The target is a carrier domain-containing protein from Gammaproteobacteria, or possibly one domain of it. The site is a mostly helical patch, with nonpolar side chains bordered by polar and acidic ones.

Target sequence: MWCNHVIIKINHREEFMDTLIELLTNTFGIDESEINRYKTLEDMGLDSICIVELQVEIERKFSKKDGSLTLINTDTLDNILMKLDDI

Starting minibinder, 69 residues: SHKNLATPLLRLMMSSDDPQEKRKAAKRLQEAAEEHLGGRPLPSYDFEKISVDEAVSIGRESVSIILNN

Backbone model:
Amino acid sequence: MWCNHVIIKINHREEFMDTLIELLTNTFGIDESEINRYKTLEDMGLDSICIVELQVEIERKFSKKDGSLTLINTDTLDNILMKLDDI
Amino acid sequence: SHKNLATPLLRLMMSSDDPQEKRKAAKRLQEAAEEHLGGRPLPSYDFEKISVDEAVSIGRESVSIILNN
């Protein structure tokens, strides 16, 4: 699998952050230089329609139940990860 | 699934007080309906020129297409 001990639990937080950043850059076309812990979705240039699309894509990428994630324009990447941990 | 996108976009379109946001949501819903139908083109509209009520009507029809096909 991922390790020769087979029972190693995967720490998903760093992987989730990497996946989220790749989604923003590759799918939503946001310059990586515009992405950091202090920027909100609005600061990155996402409007309300794009935020809904991001919400759906995150649910799909992270295998979450439809409609379980709610993003708002003032969310940062850390806020998103915290929301993902709760669902 | 386009159904997963349709519900929150419909909610945004219906709840917004901003006519431009409603138009954008309606346009995205019609795009989703076209994608849902395998890219079969639906009637083309200039969402910047039609009335907000016409845009909302098209958005609601688009949701119906997604949910029923």
């Amino acid at each position: 699998m991922w390790c020769n001990h087979v029972i190693i639990k995967i720490n998903h937080r760093e992987e989730f952050m990497d996946t989220l950043i790749e989604l923003l850059t590759n799918t939503f076309g946001i310059d990586e230089s515009e992405i950091n812990r202090y920027k909100t979705l609005e600061d990155m240039g996402l409007d309300s329609i794009c935020i809904v699309e991001l919400q759906v894509e995150i649910e799909r990428k992270f295998s979450k139940k439809d409609g379980s994630l709610t993003l708002i324009n003032t969310d940062t990447l850390d806020n998103i990860l915290m929301k993902l941990d709760d669902i | 699934s386009h159904k997963n996108l349709a519900t929150p976009l419909l909610r945004l379109m219906m709840s917004s007080d901003d006519p431009q946001e409603k138009r954008k949501a309606a346009k995205r819903l019609q795009e989703a309906a076209e994608e849902h139908l395998g890219g079969r083109p639906l009637p083309s509209y200039d969402f910047e020129k039609i009335s907000v009520d016409e845009a909302v009507s098209i958005g609601r029809e688009s949701v119906s297409i997604i949910l029923n096909n």

The binder presents its first two helices to target Ser48, Ile49, Val52, Glu53 and their neighbors. All structures and binding outcomes here are computed, and none comes from an assay. Every mutation is in the binder, and each candidate is built on and compared with the template, the best design so far.

## Pro8Gln and Lys49Arg

Pro8, in helix 1, rests against target Val52, while the binder's loop residue Lys49 has no lasting contact. Would dropping Pro8Gln with Lys49Arg from the panel mean missing a better binder?

Yes, the pair is predicted to bind better, and it becomes the template. Gln8 grazes target Val52, Gln55, Val56 and Gly67, and Arg49 stays clear. Binder Asn4 gains a hydrogen bond to target Glu59, and binder Leu5 reaches target Val56. Removing proline may let the helix settle, though neither mutation is tested alone.

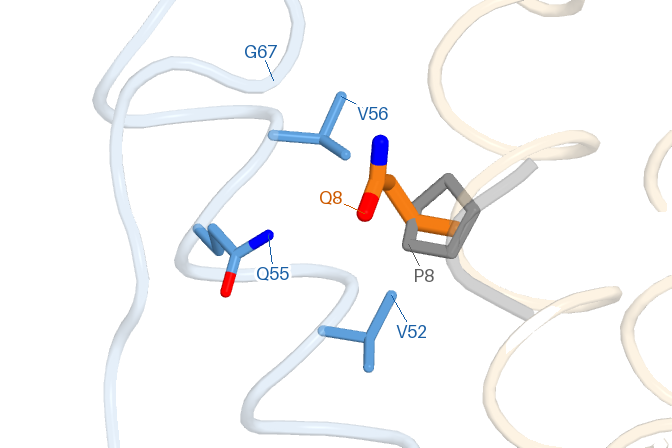
Pro8Gln beside target Val52, Gln55, Val56 and Gly67, with the old side chain gray, the new one orange and target residues blue. The close-ups each come from a single predicted structure, whose polar contacts are dashed; the text goes by what most predictions agree on, which may be fewer bonds.

## Ser1Glu and Ala25Glu

Ser1 brushes target Arg60 and Asp66, and Ala25, in helix 2, brushes target Ile49. Is the Ser1Glu, Ala25Glu candidate worse at binding than the template?

Yes, it is predicted to be far worse. No reliable bound arrangement emerges. Extra negative charge probably suits neither the acidic surface nor the nonpolar Ile49.

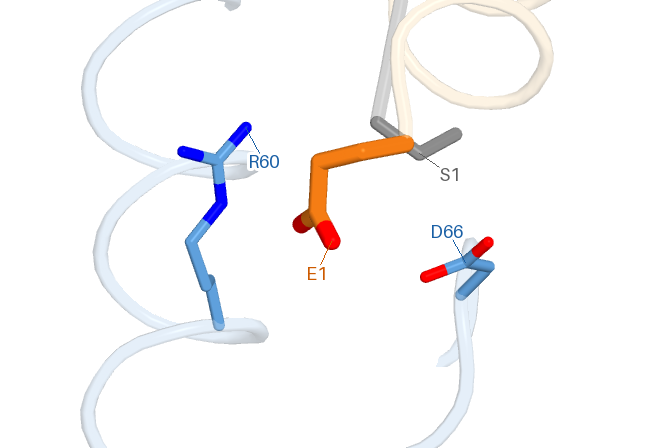
Ser1Glu laid onto the template's pose, near target Arg60 and Asp66.

## Ser1Arg and Gln8Leu

Ser1 and Gln8 both touch the target only lightly, Gln8 around Val52 and Gln55. What would you anticipate from Ser1Arg with Gln8Leu?

A large decline in predicted binding. Arg1 skims target Arg60, and Leu8 sits against target Val52. Like charges may repel, or position 8 may need a polar tip.

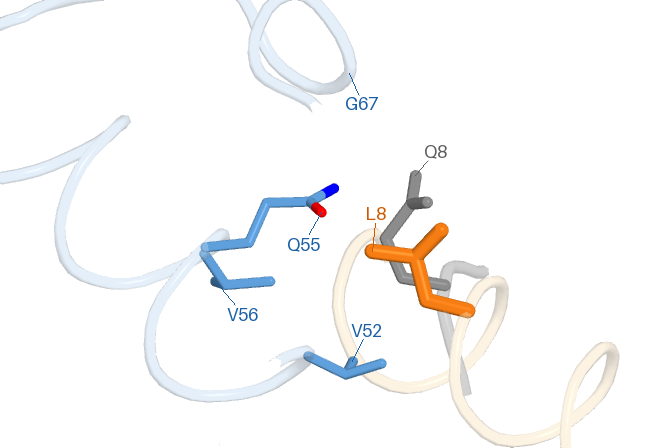
Gln8Leu with target Val52, Gln55, Val56 and Gly67.

## Asn4Trp and Arg28Met

Asn4 hydrogen-bonds to target Glu59 and Asp66. Arg28, in helix 2, lies against target Ile49 and forms a salt bridge with target Glu53. Does Asn4Trp with Arg28Met make a stronger binder, a weaker one, or no change?

A much weaker one, by prediction. The binder cannot be placed with confidence, plausibly because both polar links to the target's acids are disrupted.

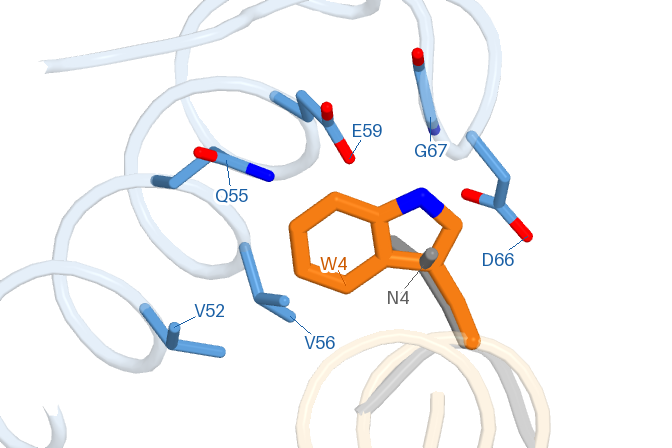
Asn4Trp laid onto the template's pose, near target Val56, Glu59 and Asp66.

## Leu9Phe and Glu21Phe

Leu9, in helix 1, meets target Val52, and Glu21, in helix 2, hydrogen-bonds to target Ser48. Does Leu9Phe with Glu21Phe bring stronger binding?

No, predicted binding weakens sharply. The complex is left uncertain. The rings may crowd the interface, and phenylalanine cannot supply the hydrogen bond.

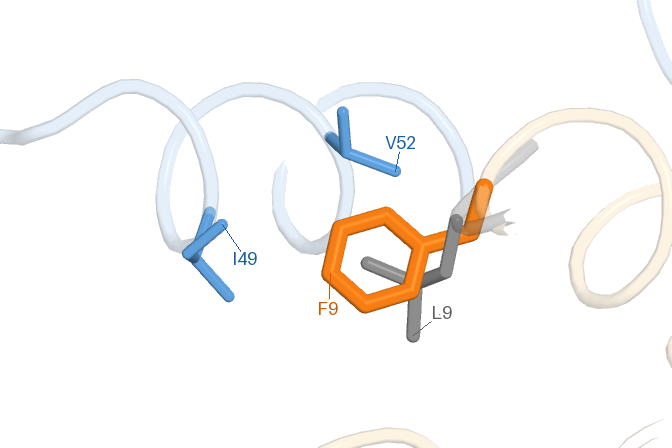
Leu9Phe laid onto the template's pose, beside target Ile49 and Val52.

## Leu12Lys and Lys24Ile

Leu12, in helix 1, covers target Ser48 and Ile49, and Lys24, in helix 2, also leans on Ile49. Would skipping Leu12Lys with Lys24Ile mean missing a better binder?

No, binding is expected to fall steeply. No dependable pose is found, and burying a charge at position 12 is a likely cause.

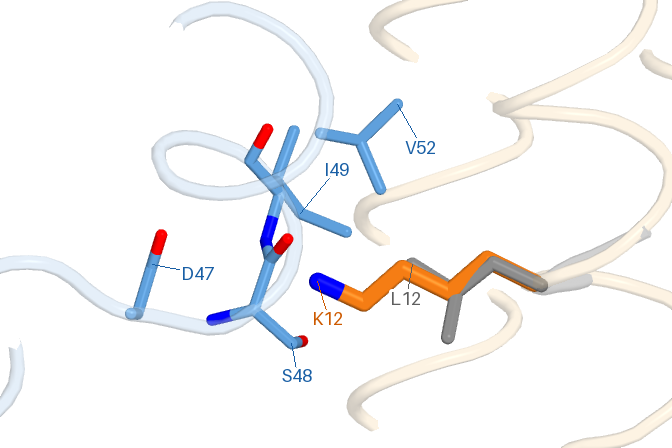
Leu12Lys laid onto the template's pose, near target Asp47, Ser48, Ile49 and Val52.

## Ser1Asn and Glu21Gly

Ser1 lies near target Arg60 and Asp66, while Glu21 bonds to target Ser48. Is the Ser1Asn, Glu21Gly candidate worse than the template?

Yes, its predicted binding is worse. Asn1 grazes target Val56 and Asp66, Gly21 makes no stable contact, and binder Lys24 loses its hold on target Ile49. Glycine removes the hydrogen bond and may also loosen helix 2.

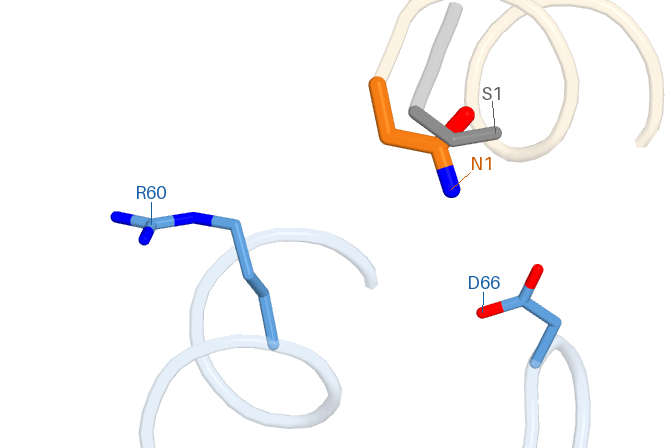
Ser1Asn near target Arg60 and Asp66.

## Leu5Arg and Leu12Tyr

Leu5, in helix 1, lies across target Glu53 and Val56, and Leu12 across target Ser48 and Ile49. What would you anticipate from Leu5Arg with Leu12Tyr?

A large predicted decline. The binder's position becomes unclear. Arginine could in principle pair with Glu53, but both replacements put larger, more polar groups where leucines seem to fit.

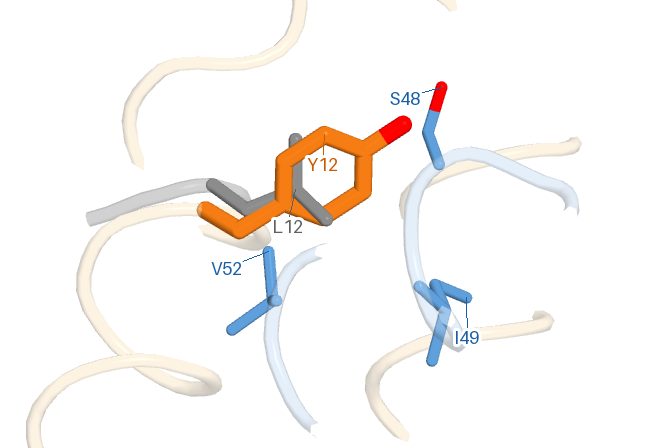
Leu12Tyr with target Ser48, Ile49 and Val52.

## Ala25Val

Ala25 only just reaches target Ile49. Is Ala25Val a stronger binder, a weaker one, or unchanged?

Stronger in the prediction, so it becomes the template. Val25 now nestles against target Ile49, while binder Lys24 eases away. The two extra methyl groups probably fill a small nonpolar gap.

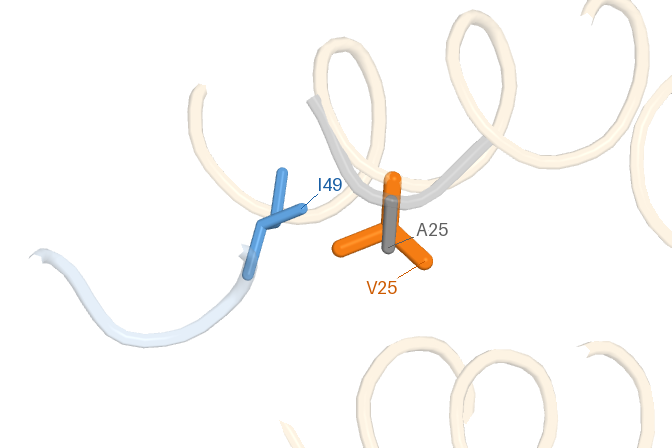
Ala25Val beside target Ile49.

## Asn4Leu

Asn4 hydrogen-bonds to target Glu59 and rests on target Asp66. Does Asn4Leu strengthen binding?

No, computed binding is far weaker. Leu4 contacts target Val56 and Asp66, but the hydrogen bond is gone and binder Leu5 loses Val56. Leucine is close to asparagine in size, so this single mutation suggests that the amide matters.

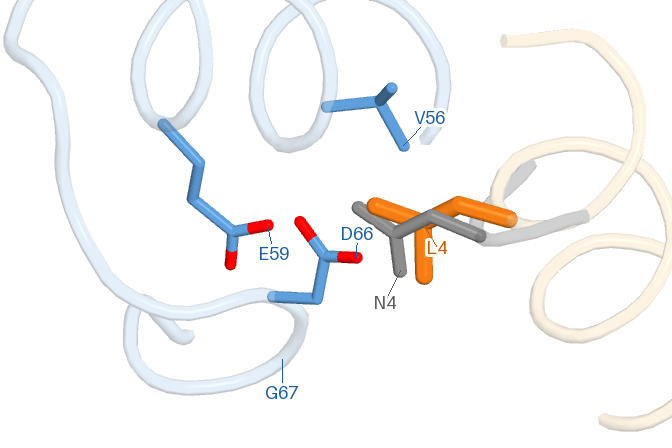
Asn4Leu with target Val56, Glu59, Asp66 and Gly67.

## Leu12Trp and Lys24Ala

Leu12 sits on target Ser48 and Ile49, and Lys24 now only skims Ile49. Would leaving out Leu12Trp with Lys24Ala cost a better binder?

No, predicted binding drops heavily. No convincing complex results. Tryptophan may be too large for the space, though the lost lysine could contribute.

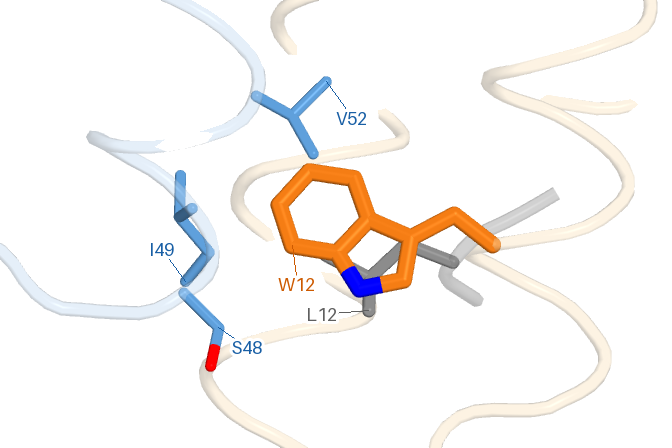
Leu12Trp with target Ser48, Ile49 and Val52.

## Leu5Arg and Arg28Asn

Leu5 contacts target Glu53 and Val56, and Arg28 holds target Ile49 and Glu53. Is the Leu5Arg, Arg28Asn candidate worse than the template?

Yes, it is modelled as far worse. It has no trustworthy pose. Asparagine is short and uncharged, and an arginine at position 5 apparently cannot make up for the lost salt bridge.

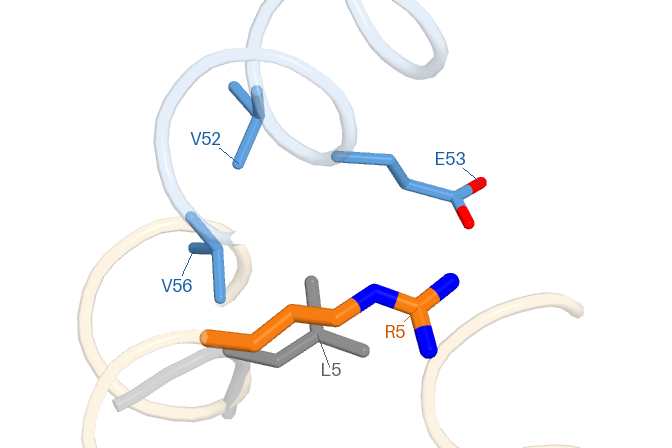
Leu5Arg laid onto the template's pose, near target Val52, Glu53 and Val56.

## Leu12Ala

Leu12 shields target Ser48 and Ile49. What would you anticipate from Leu12Ala alone?

A large fall in predicted binding. Trimming this one side chain leaves the docking uncertain, probably by opening a cavity. Together with the earlier replacements, this points to a need for a medium-sized nonpolar residue.

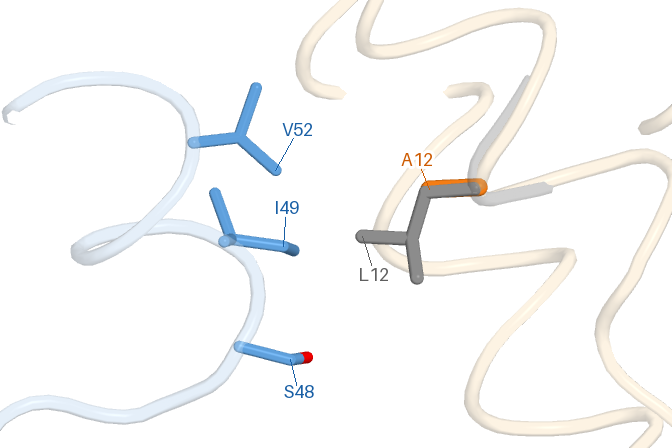
Leu12Ala with target Ser48, Ile49 and Val52.

## Asn4Phe and Lys24Tyr

Asn4 engages target Glu59 and Asp66, and Lys24 brushes target Ile49. Is Asn4Phe with Lys24Tyr stronger, weaker or unchanged?

Much weaker, by prediction. No binding mode is well supported. Like leucine, phenylalanine cannot donate a hydrogen bond to Glu59, and either ring may add crowding.

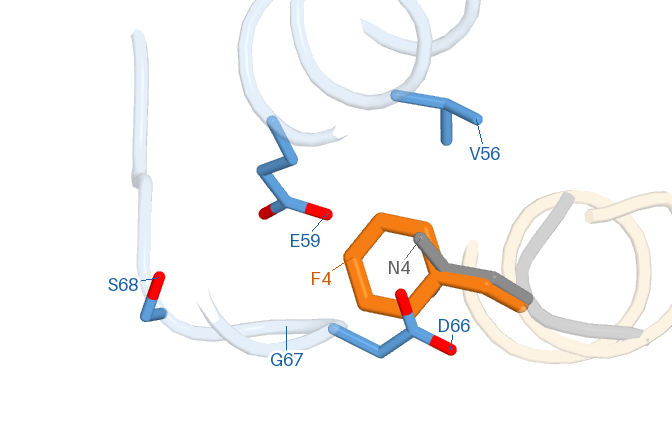
Asn4Phe laid onto the template's pose, near target Val56, Glu59 and Asp66.

## Lys24Arg and Glu54Lys

Lys24 lightly touches target Ile49, and Glu54, in binder helix 3, has no persistent contact. Does Lys24Arg with Glu54Lys bring stronger binding?

Yes, stronger binding is predicted, and this becomes the template. Arg24 still only brushes Ile49 and Lys54 stays clear, but binder Leu12 now also reaches target Val52. Added positive charge may suit the acidic target, although the mutated residues' own contacts do not explain the gain.

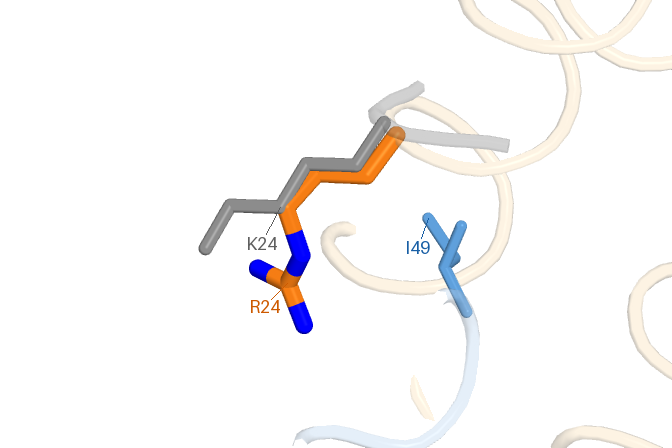
Lys24Arg beside target Ile49.

## Gln20Ala and Ser64Ala

Neither Gln20, in helix 2, nor Ser64, in helix 3, keeps contact with the target. Would dropping Gln20Ala with Ser64Ala mean missing a better binder?

No, it is predicted to bind about the same, and the template stays. Both alanines remain off the interface, which likely explains the tolerance.

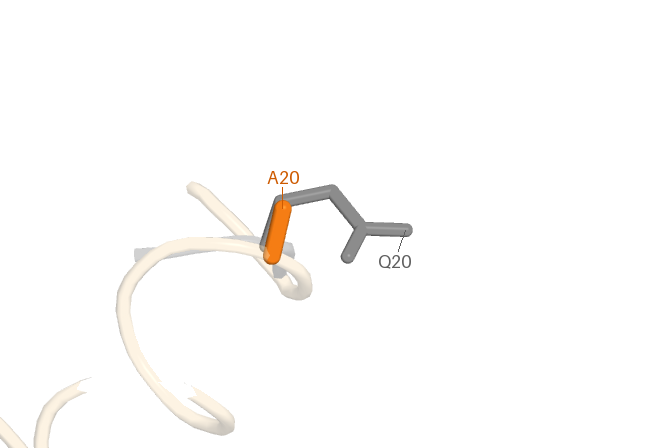
Gln20Ala, with no target residue close enough to draw.

## Asp17Lys

Asp17 sits in a binder loop, out of steady reach of the target. Is the Asp17Lys candidate worse than the template?

No, it is roughly equivalent in the prediction and is not carried forward. Lys17 finds no partner either, so added positive charge does not seem to help everywhere.

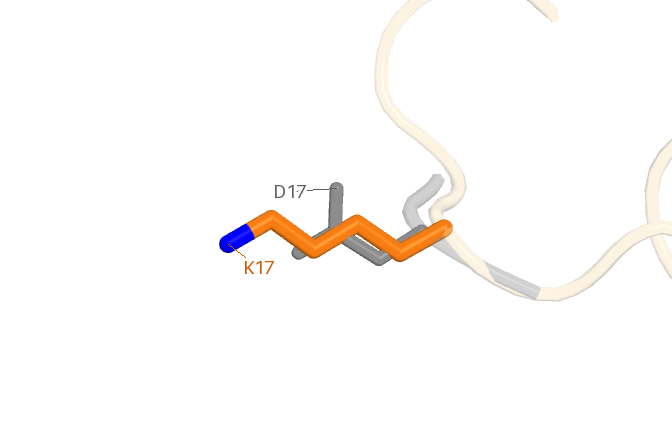
Asp17Lys, with no target residue close enough to draw.

## Asn4Ser and Glu21Gly

Asn4 contacts target Val56 and Asp66 and bonds to Glu59, while Glu21 bonds to target Ser48. What would you anticipate from Asn4Ser with Glu21Gly?

A steep predicted decline. Ser4 keeps only Asp66 and Gly21 has no lasting contact, while binder Leu5 and Leu12 lose target Val56 and Val52, respectively. Serine is polar but probably too short to reach Glu59.

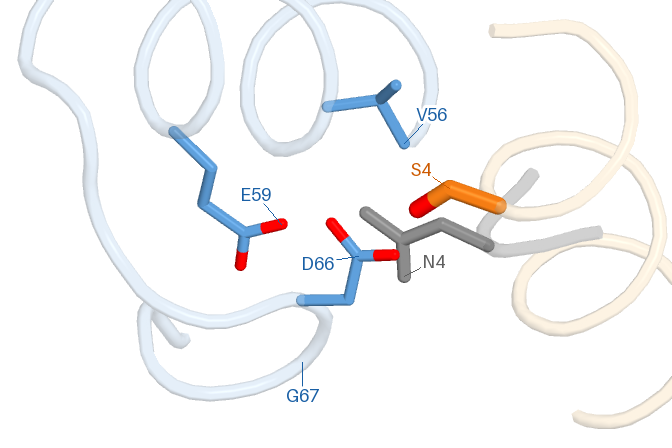
Asn4Ser with target Val56, Glu59, Asp66 and Gly67.

## Leu12Asp and Glu21Asn

Leu12 spans target Ser48, Ile49 and Val52, and Glu21 bonds to that same serine. Is Leu12Asp with Glu21Asn stronger, weaker or unchanged?

Far weaker, as computed. No credible placement appears. Aspartate would put a charge against a nonpolar patch, and asparagine may fall short of Ser48.

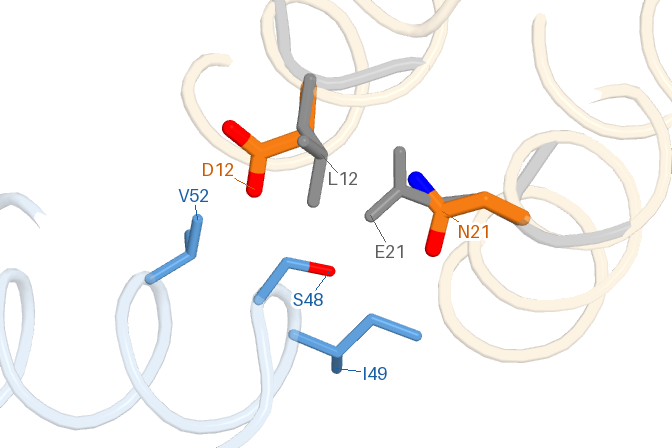
Leu12Asp and Glu21Asn laid onto the template's pose, near target Ser48, Ile49 and Val52.

## The resulting design

The best design carries Pro8Gln, Lys24Arg, Ala25Val, Lys49Arg and Glu54Lys. It is predicted to bind far better than the start, with a confidently modelled interface.

Final sequence: SHKNLATQLLRLMMSSDDPQEKRRVAKRLQEAAEEHLGGRPLPSYDFERISVDKAVSIGRESVSIILNN

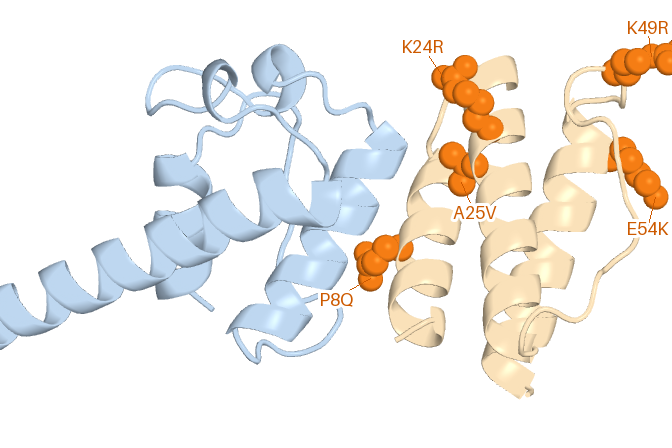
The final complex, with the target pale blue, the binder pale orange and side chains that differ from the start as orange spheres.

## What this target wants

The predictions favor modest nonpolar side chains over target Ile49, Val52 and Val56, supplied by binder Leu5, Leu9, Leu12 and Val25. Around them they favor polar partners of suitable reach: binder Asn4 for target Glu59, Gln8 for Gln55 (a hydrogen bond in the final model), Glu21 for Ser48, and Arg28 for Glu53. Single mutations support Asn4, Leu12 and Val25, while the others are inferred from contacts and paired mutations.

The predictions disfavor aromatic or charged replacements for the interface leucines, shrinking Leu12, and giving up the hydrogen bonds or the salt bridge for nonpolar contact. The changes tried at binder positions 17, 20 and 64, away from the interface, make little predicted difference.